# Shaping a nanobody against a LysR-type helix-turn-helix domain

Our target is an HTH LysR-type domain-containing protein from Pseudomonadota: MASIRIAARVISKGERAFGPGKADLLEHIVAEGSISKAAKAMDMSYSRAWQLVEAMNAAFRKPLVEASTGGRKGGGAVLTRAGEEVLEMFRKMEKRLNEDADAYLAEFEKRLR

Our starting binder is this nanobody: QVQLVESGGGLVQAGGSLRLSCAASGYTVSDEANGWYRQAPGKERELVAGIEPGGGSIYYADSVKGRFTISRDNAKNTVYLQMNSLKPEDTAVYYCAALFLGKRGTLYWGQGTQVTVSS

Co-folded model of the target and the binder:
Amino acid sequence: MASIRIAARVISKGERAFGPGKADLLEHIVAEGSISKAAKAMDMSYSRAWQLVEAMNAAFRKPLVEASTGGRKGGGAVLTRAGEEVLEMFRKMEKRLNEDADAYLAEFEKRLR
Amino acid sequence: QVQLVESGGGLVQAGGSLRLSCAASGYTVSDEANGWYRQAPGKERELVAGIEPGGGSIYYADSVKGRFTISRDNAKNTVYLQMNSLKPEDTAVYYCAALFLGKRGTLYWGQGTQVTVSS
């Protein structure tokens, strides 16, 4: 059974400011409360997760990820309000784009093996 | 103003030990992610150890696991890297770093301290 999946990227000043990988990382930070645990859950190196957080916080007017001083997972990391808003907006956009793309699925199925 | 000042580098024979210190000012070391990078001549800087805010997770690169230990002393606002069983390939400039979550200028570096491991 075929499907269509659109991957969107937000480009600013020639650089990838946001995209599916960064959105996935933010969701895992919400779930795990920690950059290293989020990286582990994604099978991503900690160094790569560290770089992605740095890049997101530099690319936006307000940082997307901030330190957590405590909570049910101990210290670590959480999303800022800006991070929550960016993530929500991006996922909403992805949903709309993939729904619109589904209109073409039948044409692709006619041509796929 | 955030400042990170490394010390404790030097010349040591293979198999020896060194303890690096990073005196931090302008922030509380337990509130942010801290780490140690190293850069050997002609190579890119690599993260060898990291420690997350609060009671958060600790990271080690595979090349140093079991030999290096990162820690912090909150009373002294200092981050440490204990380096045991040193090898010639550990020769590098070691940099203390702080990754600031939730602030502009998210990564700060010290000036570095030279570690040279002779065979």

The site combines a helical surface, including the target's Ser36, Tyr46 and Trp50, with a strand from Val65 to Ala67 and nearby loops. Numbering runs sequentially along each chain, without an antibody scheme. Every structure and effect we discuss comes from computed predictions, and nothing is measured. All mutations are in the binder, and each trial starts from the best design so far, the parent sequence.

## Trial 1

We change asparagine 34 to valine, glutamate 52 to asparagine and arginine 104 to tyrosine. All told, the variant is predicted to bind more weakly.

In the parent sequence, the binder's Glu52 in CDR2 hydrogen-bonds to the target's Ser34, Ser36 and Tyr46, while the other two residues only graze the surface. Shorter, uncharged asparagine may fail to sustain that network, but the variant has no reliable pose to check. We keep the parent sequence.

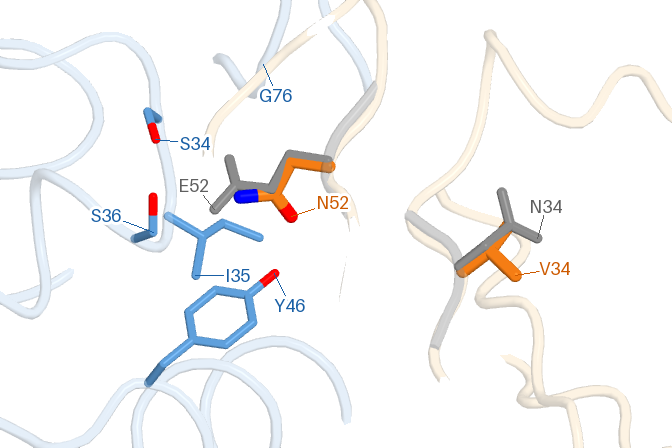
Binder mutations Glu52Asn and Asn34Val, overlaid on the earlier pose near target Ser34, Ser36 and Tyr46, with old side chains gray, new ones orange and target residues blue. In every panel, a dashed line is a polar contact in that particular model; the text follows the consensus of the predictions, so the two can differ.

## Trial 2

Next come glycine 56 to isoleucine, leucine 101 to phenylalanine and glycine 102 to glutamate. We flag this variant as probably looser than the parent sequence in the model.

In CDR3, the binder's Leu101 rests on the target's Ile35, Glu66 and Ala67, and Gly102 pairs backbone to backbone with the target's Val65. Extra bulk might disturb this fit, though the new placement is uncertain. The mutations are dropped.

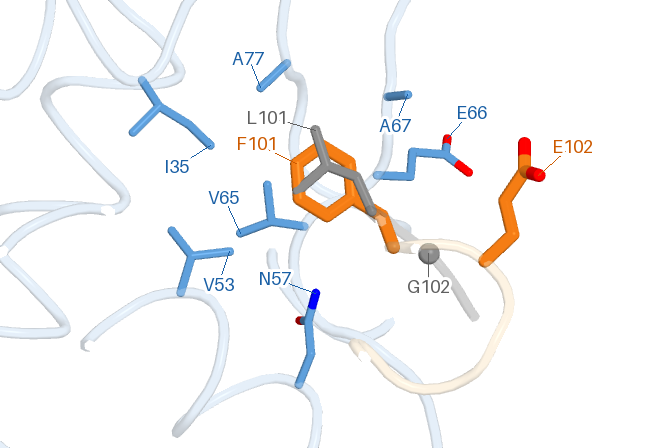
Binder mutations Leu101Phe and Gly102Glu near target Ile35, Val65, Glu66 and Ala67.

## Trial 3

With serine 57 to phenylalanine and leucine 101 to arginine, the predicted bond with the target is weaker than in the parent sequence.

The binder's Ser57 only skims a polar patch, the target's Ser34, Ser36 and Lys37, where phenylalanine could offer no side-chain hydrogen bond. Arginine, meanwhile, brings length and charge to Leu101's packing site. Either could explain why no clear pose emerges, and we keep neither.

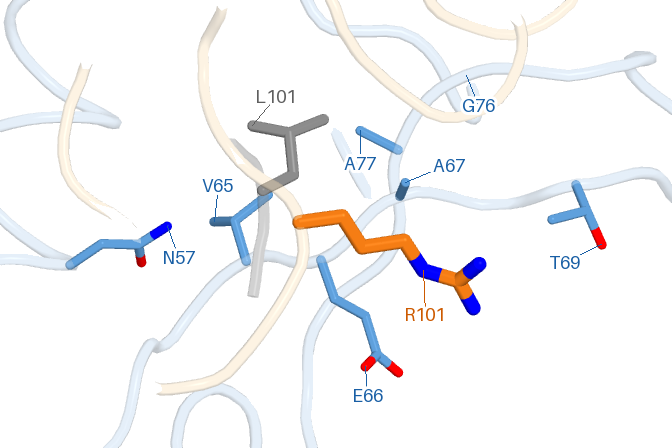
Binder mutation Leu101Arg, overlaid on the earlier pose near target Val65, Glu66 and Ala67.

## Trial 4

Now take proline 53 to alanine, serine 57 to aspartate and leucine 107 to isoleucine. Modelled against the target, this variant shows a loss in affinity.

Before the change, the binder's Pro53 lies against the target's Ala67 and Gly76, and Leu107 against its Trp50. Alanine gives up proline's ring and backbone restraint, but without a dependable pose we cannot apportion the loss. The parent sequence stays.

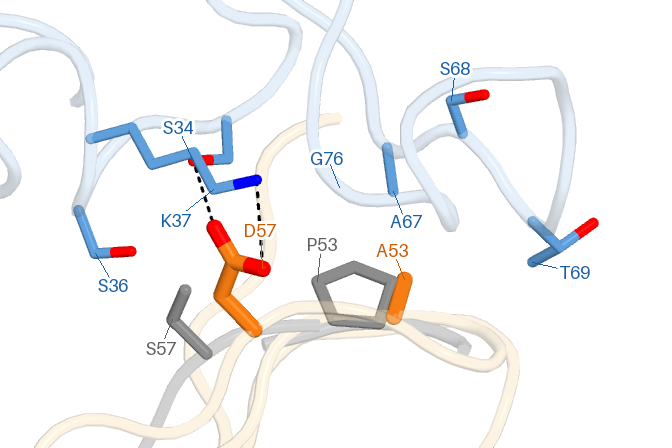
Binder mutations Pro53Ala and Ser57Asp near target Ser36, Lys37, Ala67 and Gly76.

## Trial 5

We pair aspartate 31 to serine with leucine 107 to isoleucine. The modelled complex holds together less tightly than that of the parent sequence.

The binder's Asp31, in CDR1, hardly reaches the target's Ala67 and Thr69, and isoleucine preserves the hydrophobic character facing the target's Trp50. These contacts do not explain why the pose becomes uncertain. We discard the pair.

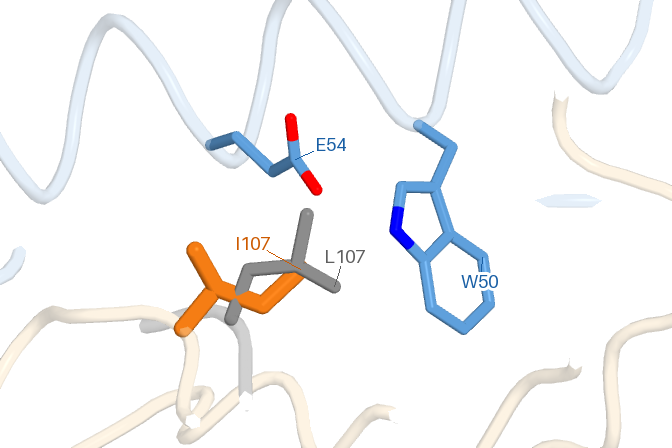
Binder mutation Leu107Ile near target Trp50 and Glu54.

## Trial 6

Here we have alanine 33 to proline, glycine 55 to aspartate and leucine 107 to isoleucine. This binder is expected to bind more avidly than the parent sequence.

The binder's Pro33 keeps alanine's contact with the target's Trp50 and may stiffen CDR1, while Asp55 only grazes the target's glycine-rich loop. Ile107 retains Trp50 and adds packing and a backbone hydrogen bond with the target's Glu54.

Elsewhere, the binder's Tyr37, Ala97 and Leu99 gain the target's Ser47, Trp50 and Val53, respectively. Its Glu52 loses a hydrogen bond to the target's Ser34, and Pro53 leaves the target's Ala67. Closer seating on the helix may explain the gain, but isoleucine also appeared in two losing variants, so we credit the combination. All three mutations carry forward.

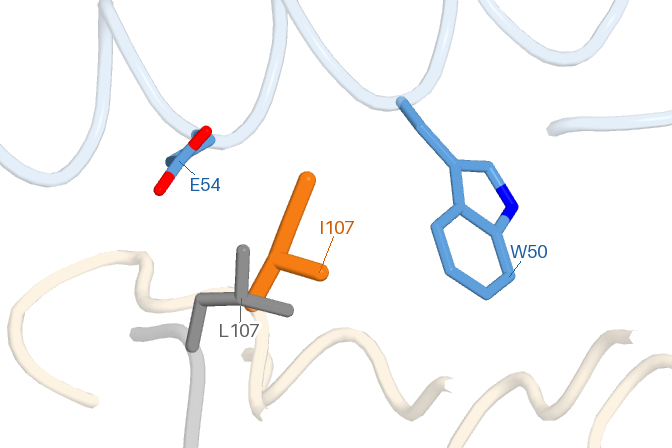
Binder mutation Leu107Ile beside target Trp50 and Glu54.

## Trial 7

We try aspartate 31 to tyrosine and leucine 99 to histidine. Overall, the variant is predicted to bind far more weakly.

The binder's Asp31 is peripheral, but Leu99 in CDR3 nestles against the target's Trp50, Val53 and Glu54. A polar ring plausibly suits this largely hydrophobic spot poorly, although we have no trustworthy pose to inspect. Both mutations are dropped.

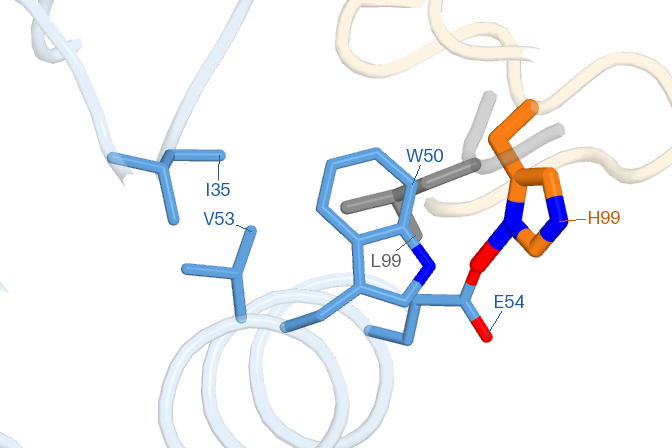
Binder mutation Leu99His near target Ile35, Trp50, Val53 and Glu54.

## Trial 8

Next are serine 57 to glutamate and leucine 99 to phenylalanine. The prediction flags this variant as probably much looser than the parent sequence.

Phenylalanine is hydrophobic like leucine, so shape may also matter beside the target's Trp50. Glutamate could in principle pair with the target's Lys37, which serine only skims, but no convincing pose appears and the effects remain entangled. We keep the parent sequence.

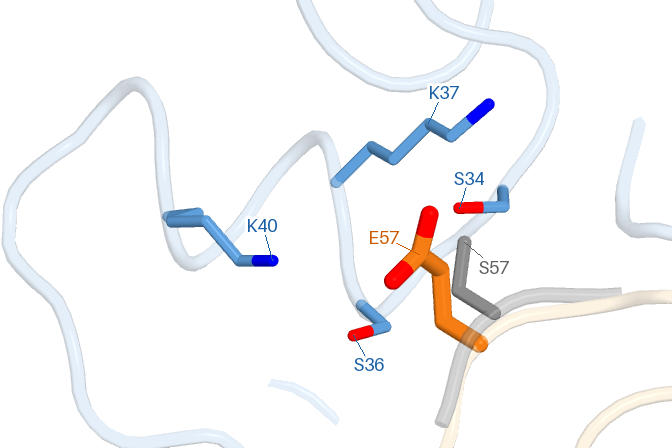
Binder mutation Ser57Glu near target Ser34, Ser36, Lys37 and Lys40.

## Trial 9

With glycine 50 to valine, glutamate 52 to tyrosine and lysine 103 to aspartate, the computed bond with the target is far weaker than in the parent sequence.

The binder's Gly50 and Lys103 make only glancing contacts, but Glu52 hydrogen-bonds to the target's Tyr46 and Ser36 backbone. Tyrosine, like asparagine earlier, removes the carboxylate, which may be why the binder finds no settled position. None of these is kept.

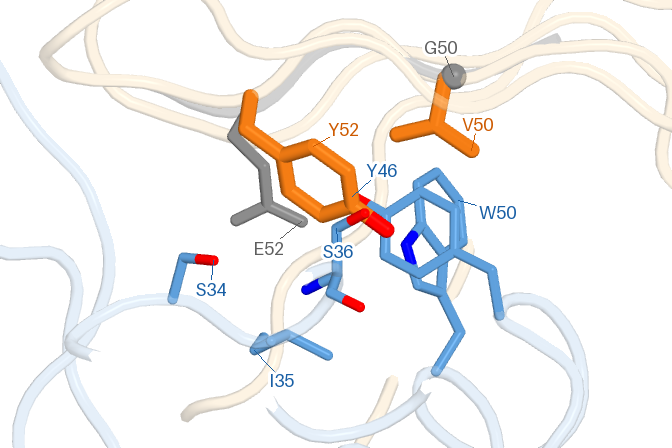
Binder mutations Glu52Tyr and Gly50Val, overlaid on the earlier pose near target Ser34, Ser36 and Tyr46.

## Trial 10

Now take glycine 105 to serine and threonine 106 to lysine. Modelled against the target, this variant shows a gain in affinity.

In CDR3, the binder's Ser105 packs against the target's Asn57, which glycine only approached. Lys106, like threonine before it, just brushes the target's Glu54, so any benefit from their opposite charges is conjecture. The binder's Tyr37 also gains packing on the target's Ser47. Both mutations join the parent sequence.

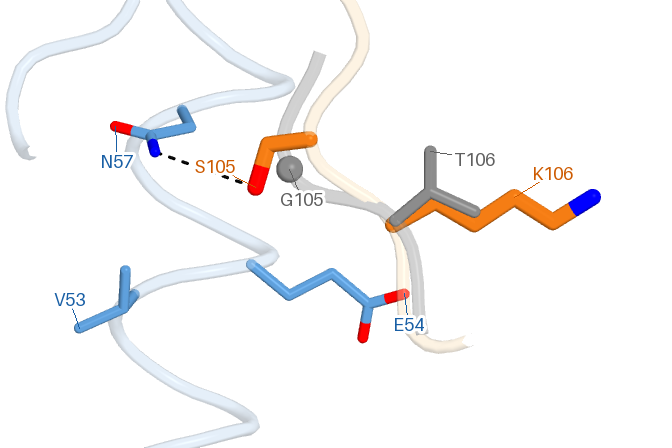
Binder mutations Gly105Ser and Thr106Lys near target Val53, Glu54 and Asn57.

## Trial 11

We change glycine 35 to leucine and tyrosine 59 to histidine. The predicted complex is much less tight than that of the parent sequence.

The binder's Tyr59, in CDR2, packs against the target's Tyr46, and histidine offers a smaller, more polar ring. Leucine may also crowd the target's Trp50, which glycine lightly touches. An unresolved pose leaves both ideas open, and we drop the pair.

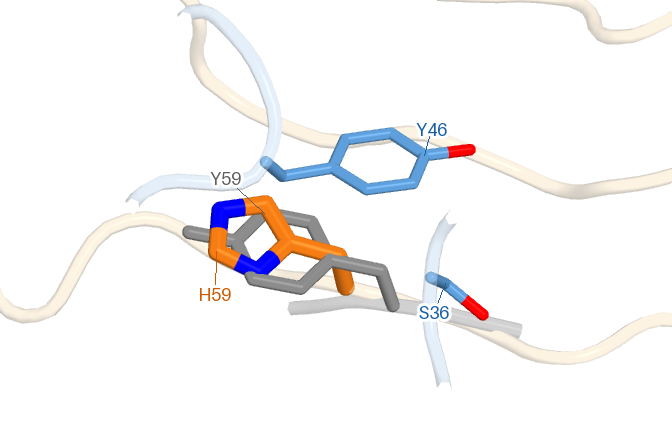
Binder mutation Tyr59His near target Ser36 and Tyr46.

## Trial 12

Here come glutamate 32 to serine, leucine 99 to tyrosine and glycine 102 to tyrosine. This binder is expected to bind far less avidly than the parent sequence.

The binder's Glu32 and Gly102 sit at the margins in the parent sequence, which points toward Leu99. Once more, a ring replaces it beside the target's Trp50 and Val53, and once more the placement is unreliable. The parent sequence stands.

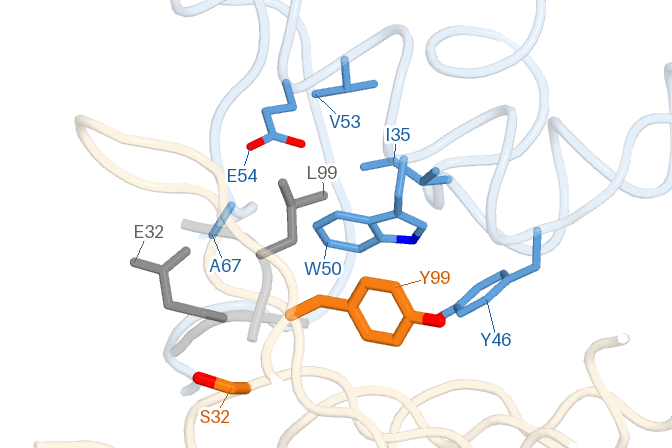
Binder mutations Leu99Tyr and Glu32Ser near target Trp50, Val53, Glu54 and Ala67.

## Trial 13

We try aspartate 31 to asparagine, alanine 98 to isoleucine and leucine 99 to isoleucine. Taken together, they are predicted to weaken binding greatly.

Isoleucine matches leucine's size but branches nearer the backbone, so the target's Trp50 and Val53 may favor leucine's particular shape. Enlarging the binder's Ala98, which only skims that tryptophan, or neutralizing Asp31 could also matter. No firm pose settles the question, and we keep none.

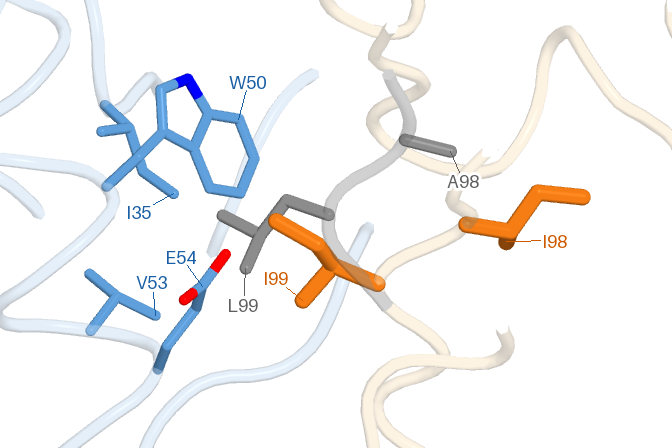
Binder mutations Leu99Ile and Ala98Ile near target Ile35, Trp50, Val53 and Glu54.

## Trial 14

Next are asparagine 34 to serine and tyrosine 59 to aspartate. We flag this variant as probably far looser in the model.

The binder's Asn34 scarcely meets the target's Trp50, whereas aspartate removes the ring resting on the target's Tyr46. As with histidine, the pose is uncertain, and lost aromatic packing is a reasonable suspect. We discard both mutations.

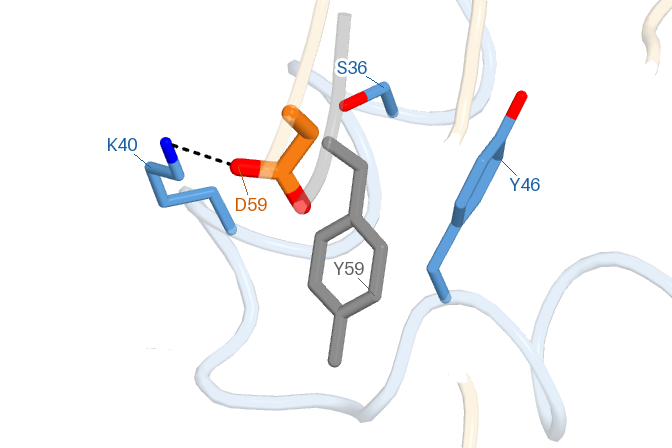
Binder mutation Tyr59Asp near target Ser36, Lys40 and Tyr46.

## Trial 15

With serine 30 to arginine and glutamate 32 to histidine, the predicted bond with the target is stronger than in the parent sequence.

The binder's Arg30 grazes the target's Thr69 as serine did, and His32 gives up a faint contact with the target's Ala67. Elsewhere, the binder's Glu52 and Ser57 gain hydrogen bonds to the target's Ser36, while Leu101 loses the target's Ile35. The benefit may be indirect, since these CDR1 residues' own contacts do not explain it. Both carry forward.

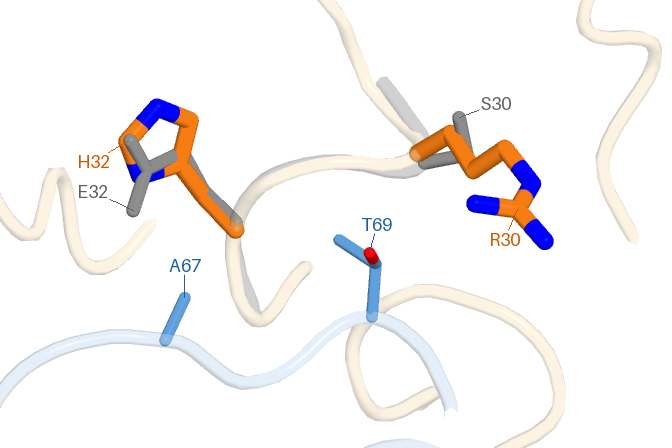
Binder mutations Ser30Arg and Glu32His near target Ala67 and Thr69.

## Trial 16

Now take proline 53 to alanine and serine 105 to threonine. Modelled against the target, this variant shows a large loss in affinity.

In the parent sequence, the binder's Pro53 packs on the target's Ala67 and Gly76, and Ser105 hydrogen-bonds to the target's Asn57. Threonine retains a hydroxyl, whereas alanine again removes a ring that may organize CDR2. We get no credible pose and keep neither.

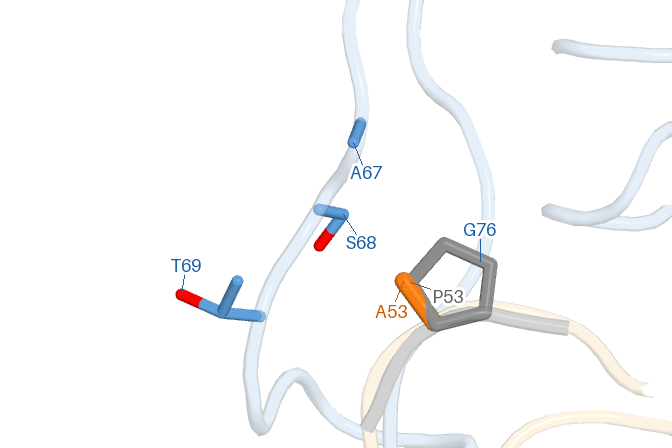
Binder mutation Pro53Ala near target Ala67, Ser68, Thr69 and Gly76.

## Trial 17

We combine histidine 32 to glutamine, serine 57 to aspartate and serine 105 to threonine. The modelled complex binds more tightly than that of the parent sequence.

Where serine bonded only to the target's Ser36, the binder's Asp57 hydrogen-bonds to both Ser34 and Ser36 and forms a salt bridge with the target's Lys37. A short acid seems suited to this polar, positive patch. Thr105 preserves the bond to the target's Asn57, and Gln32 just reaches its Ala67.

The binder's Asp31 gains packing on the target's Thr69, while Pro53, Asp55 and Leu99 lose contacts with the target's Ala67, Gly75 and Glu54, respectively. All three mutations stay. Since Asp57 and Thr105 each lost when paired with Ala53, suspicion for those losses shifts toward the missing proline.

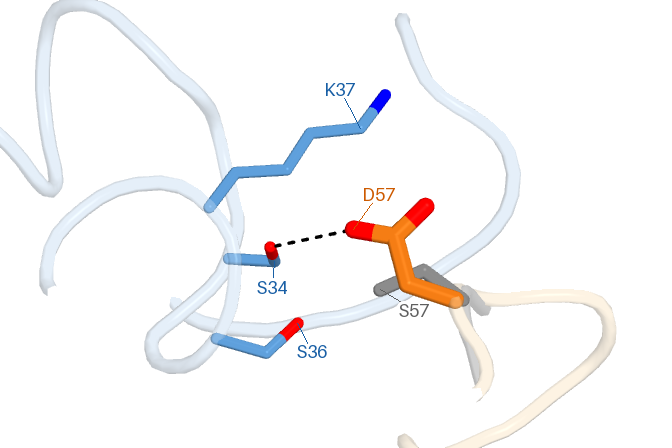
Binder mutation Ser57Asp beside target Ser34, Ser36 and Lys37.

## What this target wants

That variant is our best overall, with a confidently modelled interface and far stronger predicted binding than the start: QVQLVESGGGLVQAGGSLRLSCAASGYTVRDQPNGWYRQAPGKERELVAGIEPGDGDIYYADSVKGRFTISRDNAKNTVYLQMNSLKPEDTAVYYCAALFLGKRTKIYWGQGTQVTVSS

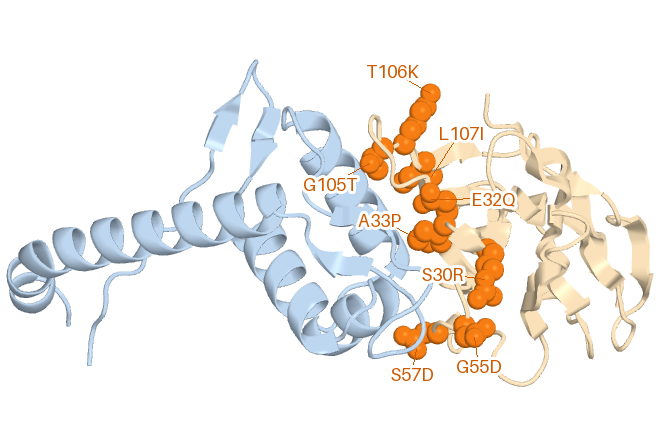
The whole final complex, with the target pale blue, the binder pale orange and side chains that differ from the start as orange spheres.

The predictions favor compact hydrophobic residues around the target's Trp50, supplied by the binder's Pro33, Ala97, Leu99 and Ile107. The binder's Tyr37 joins that cluster and hydrogen-bonds to the target's Ser47, while Leu47 and Tyr59 cover the target's Tyr46. Leucine at binder position 101 fits against the target's strand.

For polar contacts, they favor the binder's Glu52 and Asp57 facing the target's Ser34, Ser36 and Lys37, and a small hydroxyl side chain at 105 facing its Asn57. The binder's Pro53 packs against the target's loops, where the backbones of Asp55 and Gly56 bond to the target's Gly74.

They argue against rings at binder position 99, enlarging Leu101, and replacing Leu99, Glu52, Pro53 or Tyr59. Replacing Asp31 never helps here either. Because every trial combines mutations, these preferences remain inferences about individual positions, and whether any of these designs really binds is unknown.